Biochemist: How does an antibody grip a surface where exposed hydrophobic side chains lie beside a cluster of carboxylates, which are costly to strip of water? That is the problem on this bacterial carrier domain-containing protein.

The target is: MSTNDIREAILRALRRIAPEADPASIDPARPLREQVDLDSVDFLNFLIGVHQELGVEVPEEDYPQVATLAGCVAYVEARMPAAG

The starting Fv, numbered sequentially along each chain, is: VH: QVQLVQSGAEVKKPGASVKVSCKAFGYTSTIYLIHWVRQAPGQGLEWVGWIPFLAPPKKYAQKFQGRVTMTRDTSISTAYMELSRLRSDDTAVYYCARQVTLGGVRSYSWGQGTMVTVSS VL: DIQMTQSPSSVSASVGDRVTIACQASQYIWSDLNWYQQRPGKAPQLLIYKASRLQSGVPSRFSGSGSGTDFTLTINSLQPEDFATYYCQQQKDLWYTFGGGTKLEIK

Structural biologist: Every gain, loss or lack of change I describe, like every structure, is computed rather than measured. I call antibody residues heavy or light; the rest are the target's.

Biochemist: What does heavy Pro52Tyr, in CDR-H2, do?

Structural biologist: It is predicted to stabilize the complex and becomes the baseline. Proline only grazes Ile48, whereas tyrosine lies against Leu44 and Ile48 and hydrogen-bonds to Asn45. Heavy Leu33 loses Leu44, but a ring with a polar tip seems to suit this mixed helix face.

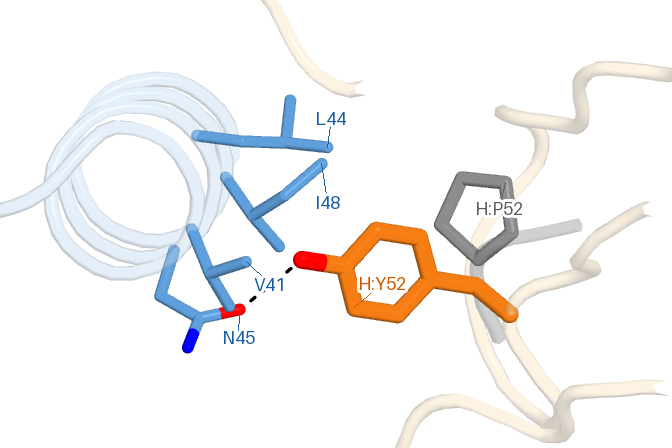
Heavy Pro52Tyr near Leu44, Asn45 and Ile48, with the old side chain gray, the new orange and target residues blue. Dashes in these pictures mark polar contacts in a single prediction; the text goes by what most predictions agree on, which may be fewer bonds.

Biochemist: What about heavy Ser29Leu and Gly104Arg with light Asp32Gly?

Structural biologist: That variant is computed to be strongly unfavorable. Heavy 29 makes no lasting contact either way. Heavy Arg104, in CDR-H3, gains salt bridges to Glu20 and Asp42, but light 32, in CDR-L1, gives up its Arg33 salt bridge and Ser40 hydrogen bonds. The effects cannot be separated here.

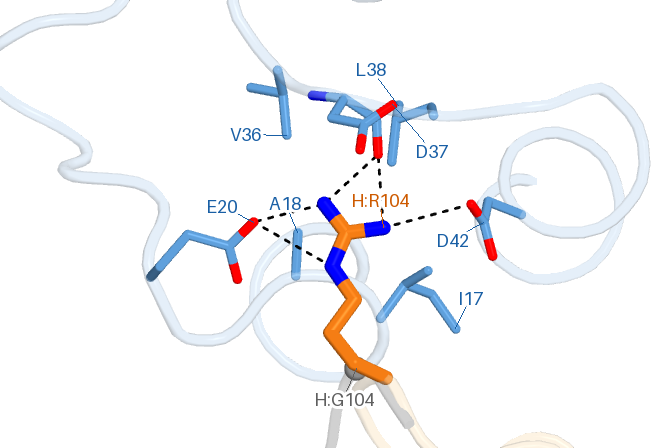
Heavy Gly104Arg near Ala18, Glu20, Asp37 and Asp42.

Biochemist: And light Asp93Arg, in CDR-L3?

Structural biologist: Predicted stability is essentially unchanged, so aspartate stays. Both residues hydrogen-bond to Ser40 through their backbone, which probably explains why reversing the charge matters so little.

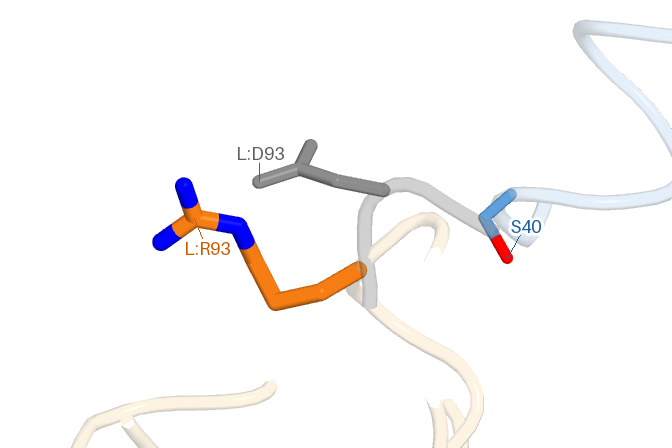
Light Asp93Arg beside Ser40.

Biochemist: Heavy Tyr52Asn and Ala55Val, with light Lys50Leu?

Structural biologist: Together they are predicted to destabilize the complex greatly. Heavy Asn52 loses Leu44 and Asn45, while heavy Val55 meets Ile48 as alanine does. In CDR-L2, light Leu50 rests against Asp37 and Asp39 without lysine's salt bridge to Asp42. Both the missing ring and the missing charge may contribute.

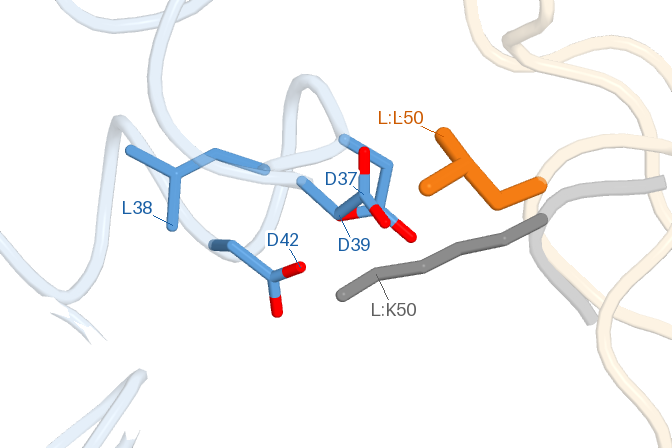
Light Lys50Leu among Asp37, Asp39 and Asp42.

Biochemist: How does heavy Gly104Asn fare?

Structural biologist: It is computed to be unfavorable. Glycine skims Arg16, Ile17 and Pro19; asparagine merely brushes Ile17 and Glu20, and heavy Arg106 loses Val41. The added side chain may disturb the loop for little return.

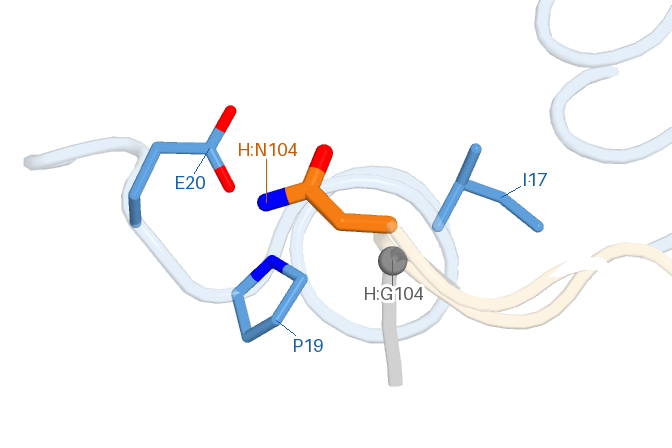
Heavy Gly104Asn near Ile17, Pro19 and Glu20.

Biochemist: And heavy Ile31Phe, in CDR-H1?

Structural biologist: This mutation is computed to be favorable and joins the baseline. Isoleucine contacts Ile48 and Gln52. Phenylalanine leaves Gln52 but spans Arg16, Ile17, Asn45, Ile48 and Gly49, and heavy Thr101 gains a hydrogen bond to Asn45. The broad ring appears to bridge two helices.

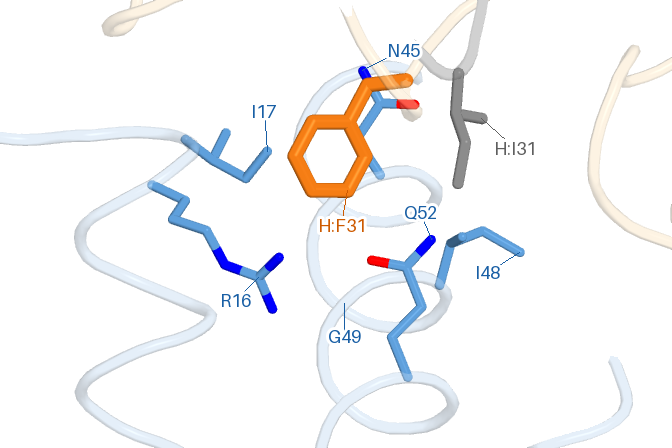
Heavy Ile31Phe with Arg16, Ile17, Asn45, Ile48, Gly49 and Gln52.

Biochemist: What about heavy Arg106Asn, in CDR-H3?

Structural biologist: It is predicted to destabilize the complex severely. Arginine forms salt bridges with Asp39 and Asp42 and leans on Val41; asparagine offers only a hydrogen bond to Asp39. A short, neutral amide presumably compensates those carboxylates poorly.

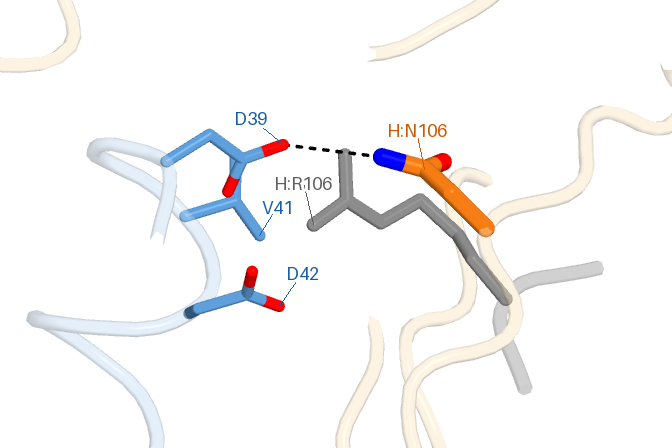
Heavy Arg106Asn beside Asp39, Val41 and Asp42.

Biochemist: Heavy Ala55Ile and Gly104Phe, plus light Asp93Tyr?

Structural biologist: The combination is computed to be highly unfavorable. Heavy Phe104 settles against Arg16, Ile17 and Pro19, and light Tyr93 keeps the backbone bond to Ser40. However, heavy 55 loses Ile48, and heavy Phe31 loses Arg16 and Gly49. Added bulk may unseat existing contacts, though no single mutation can be blamed.

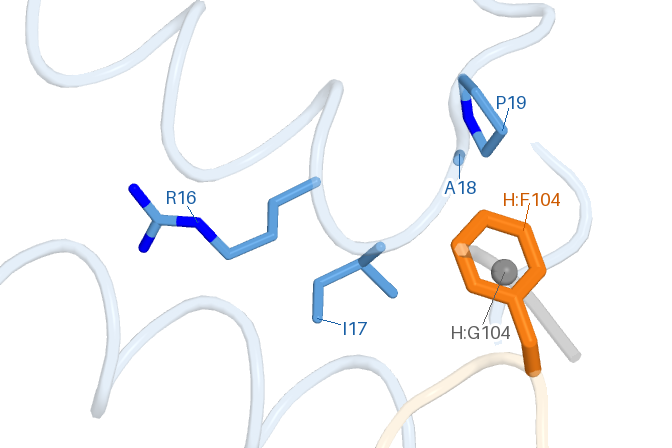
Heavy Gly104Phe near Arg16, Ile17 and Pro19.

Biochemist: What happens with heavy Pro57Ile, in CDR-H2?

Structural biologist: A large destabilization is predicted. Proline sits against Leu44 and Ile48, while isoleucine hardly reaches Ile48. Heavy Ala55 also loses Ile48, and heavy Phe31 loses Arg16, suggesting a looser fit on this baseline.

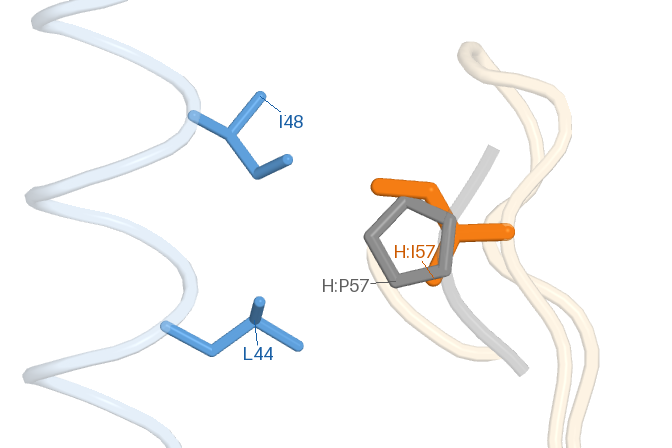
Heavy Pro57Ile beside Leu44 and Ile48.

Biochemist: And heavy Gly104Arg on its own?

Structural biologist: It is computed to be very unfavorable. Glycine's faint contacts give way to salt bridges with Glu20, Asp37 and Asp42, yet heavy Phe31 loses Arg16 and Gly49, and heavy Ala55 loses Ile48. I infer that a side chain here costs more in overall fit than even complementary charge repays.

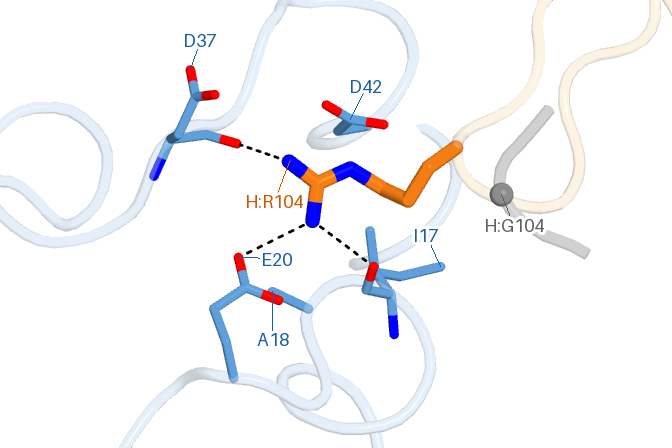
Heavy Gly104Arg near Glu20, Asp37 and Asp42, with the old binder laid onto the new pose.

Biochemist: What about light Asp32Gly, Arg53Asn and Gln91Tyr?

Structural biologist: They are predicted to destabilize the complex sharply. Light Tyr91, in CDR-L3, keeps glutamine's hydrogen bond to Asp39 and adds contact with Asp39 and Val41 along its surface. But light 32 lets go of Arg33 and Ser40, and light 53, in CDR-L2, loses its Asp37 salt bridge. Those polar losses plausibly dominate.

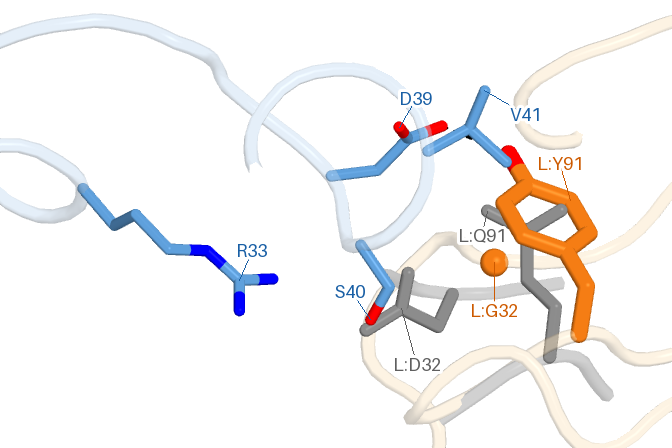
Light Gln91Tyr and Asp32Gly with Arg33, Asp39, Ser40 and Val41.

Biochemist: How about heavy Phe31Gln?

Structural biologist: The computed effect is unfavorable. Of the ring's partners, glutamine retains only Ile48, and the bond from heavy Thr101 to Asn45 disappears. A flexible amide seems a poor substitute for a flat hydrophobic face.

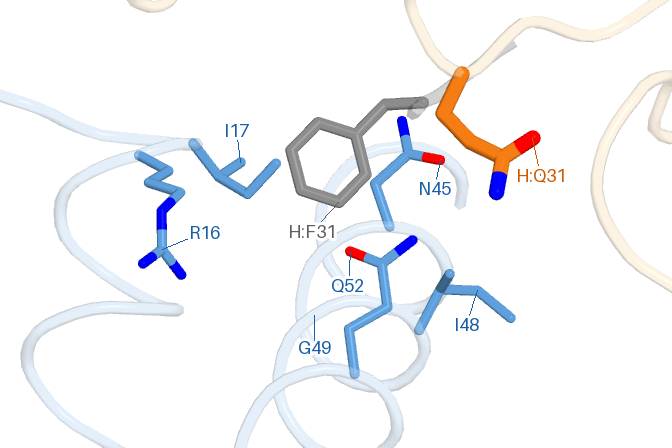
Heavy Phe31Gln near Arg16, Ile17, Asn45 and Ile48.

Biochemist: And heavy Tyr52Val?

Structural biologist: That is predicted to destabilize the complex. Valine keeps Ile48 but reaches neither Leu44 nor Asn45, although heavy Leu33 regains Leu44. Hydrophobicity alone apparently cannot replace tyrosine's length and hydroxyl.

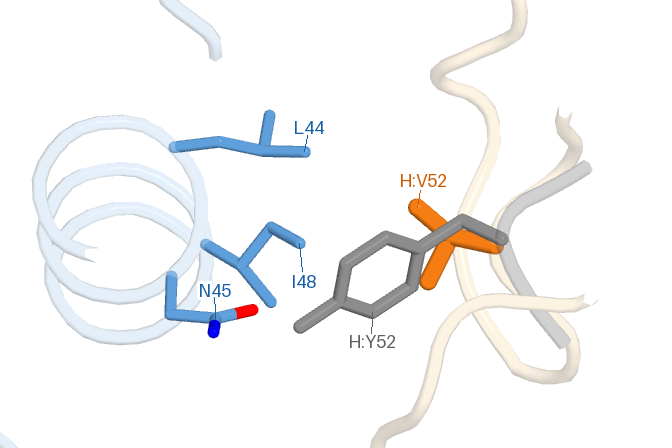
Heavy Tyr52Val beside Leu44, Asn45 and Ile48.

Biochemist: What does heavy Gln99Tyr do in CDR-H3?

Structural biologist: It is computed to be unfavorable. Either residue touches Val41, but with tyrosine, heavy Phe31 loses Arg16, heavy Pro57 loses Leu44 and heavy Thr101 loses Asn45. The ring may shift its neighbors without finding a new partner.

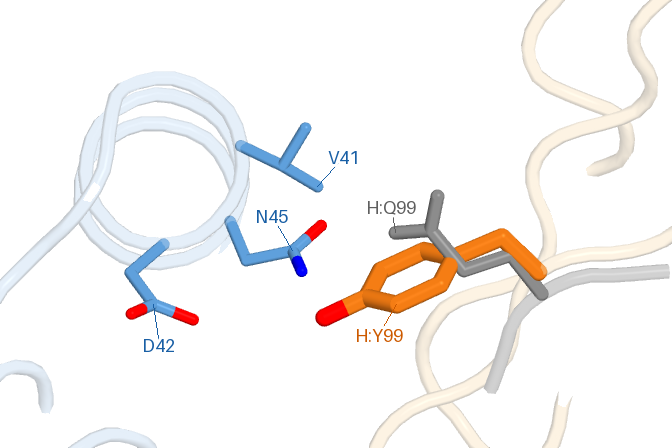
Heavy Gln99Tyr near Val41, Asp42 and Asn45.

Biochemist: Heavy Gly103Phe, with light Asp32Glu and Gln91Tyr?

Structural biologist: This variant is predicted to stabilize the complex, and all three mutations enter the baseline. Light Glu32 holds Arg33 and Ser40 without aspartate's close like-charge approach to Asp39. Light Tyr91 lies over Asp39 and Val41, and light Lys50 gains a salt bridge to Asp37. Heavy Phe103, in CDR-H3, only skims Arg16 and Pro19, as glycine does. The credit belongs to the set.

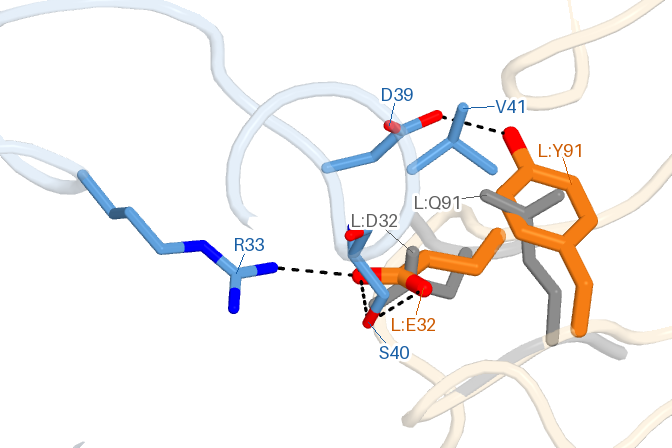
Light Asp32Glu and Gln91Tyr with Arg33, Asp39, Ser40 and Val41.

Biochemist: What does heavy Pro57Ile do on this baseline?

Structural biologist: It is computed to be roughly neutral, and proline stays. Isoleucine makes only glancing contact with proline's partners, Leu44 and Ile48, and heavy Phe31 and Ala55 suffer the same losses as before. The contacts do not clearly explain why the penalty vanishes.

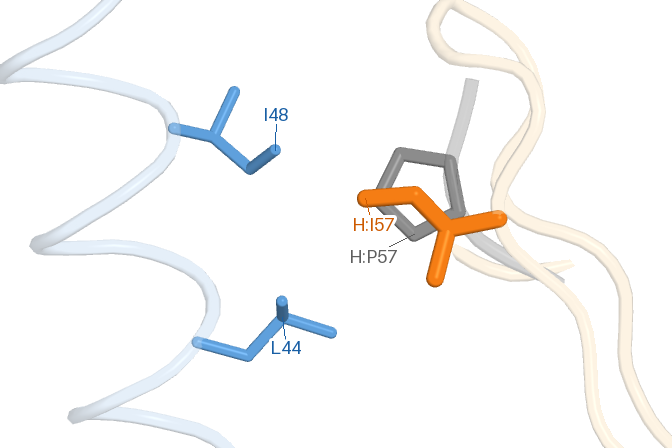
Heavy Pro57Ile with Leu44 and Ile48.

Biochemist: And light Glu32Asp?

Structural biologist: The reversal is predicted to destabilize the complex. Aspartate still bonds to Arg33 and Ser40, but its charge again sits near Asp39, and heavy Phe31 loses Ile48 and Gly49. This isolates a contribution from glutamate, whose extra methylene probably eases the repulsion.

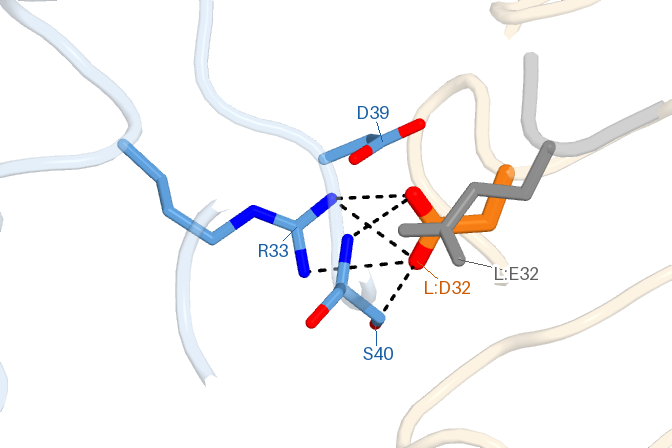
Light Glu32Asp beside Arg33, Asp39 and Ser40.

Biochemist: Which design is best overall?

Structural biologist: The one carrying heavy Ile31Phe, Pro52Tyr and Gly103Phe with light Asp32Glu and Gln91Tyr. It is computed to be far more favorable than the start, with a confidently predicted interface.

Its sequence is: VH: QVQLVQSGAEVKKPGASVKVSCKAFGYTSTFYLIHWVRQAPGQGLEWVGWIYFLAPPKKYAQKFQGRVTMTRDTSISTAYMELSRLRSDDTAVYYCARQVTLFGVRSYSWGQGTMVTVSS VL: DIQMTQSPSSVSASVGDRVTIACQASQYIWSELNWYQQRPGKAPQLLIYKASRLQSGVPSRFSGSGSGTDFTLTINSLQPEDFATYYCQQYKDLWYTFGGGTKLEIK

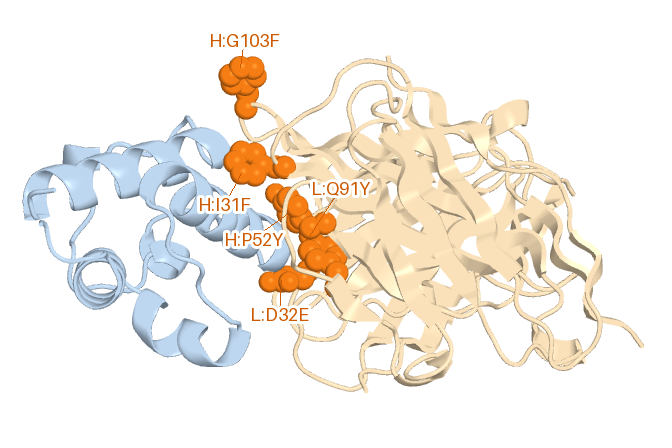
The whole final complex, with the target pale blue, the binder pale orange and side chains that differ from the start as orange spheres.

Biochemist: So what does this target want from a binder?

Structural biologist: Over the helix bearing Leu44, Asn45 and Ile48, the predictions favor aromatics: phenylalanine at heavy 31 and hydrogen-bonding tyrosine at heavy 52, with proline the safer choice at heavy 57.

Facing Asp37, Asp39 and Asp42, they favor positive charge, most clearly heavy Arg106. Light Lys50 and Arg53 fit that pattern, though their evidence, like that for light Tyr91 and heavy Phe103, comes only from combined mutations. At light 32, they prefer glutamate to engage Arg33 and Ser40.

They argue against shrinking those aromatics, removing those charges, putting tyrosine at heavy 99, or replacing heavy Gly104, even when the replacement offers new salt bridges.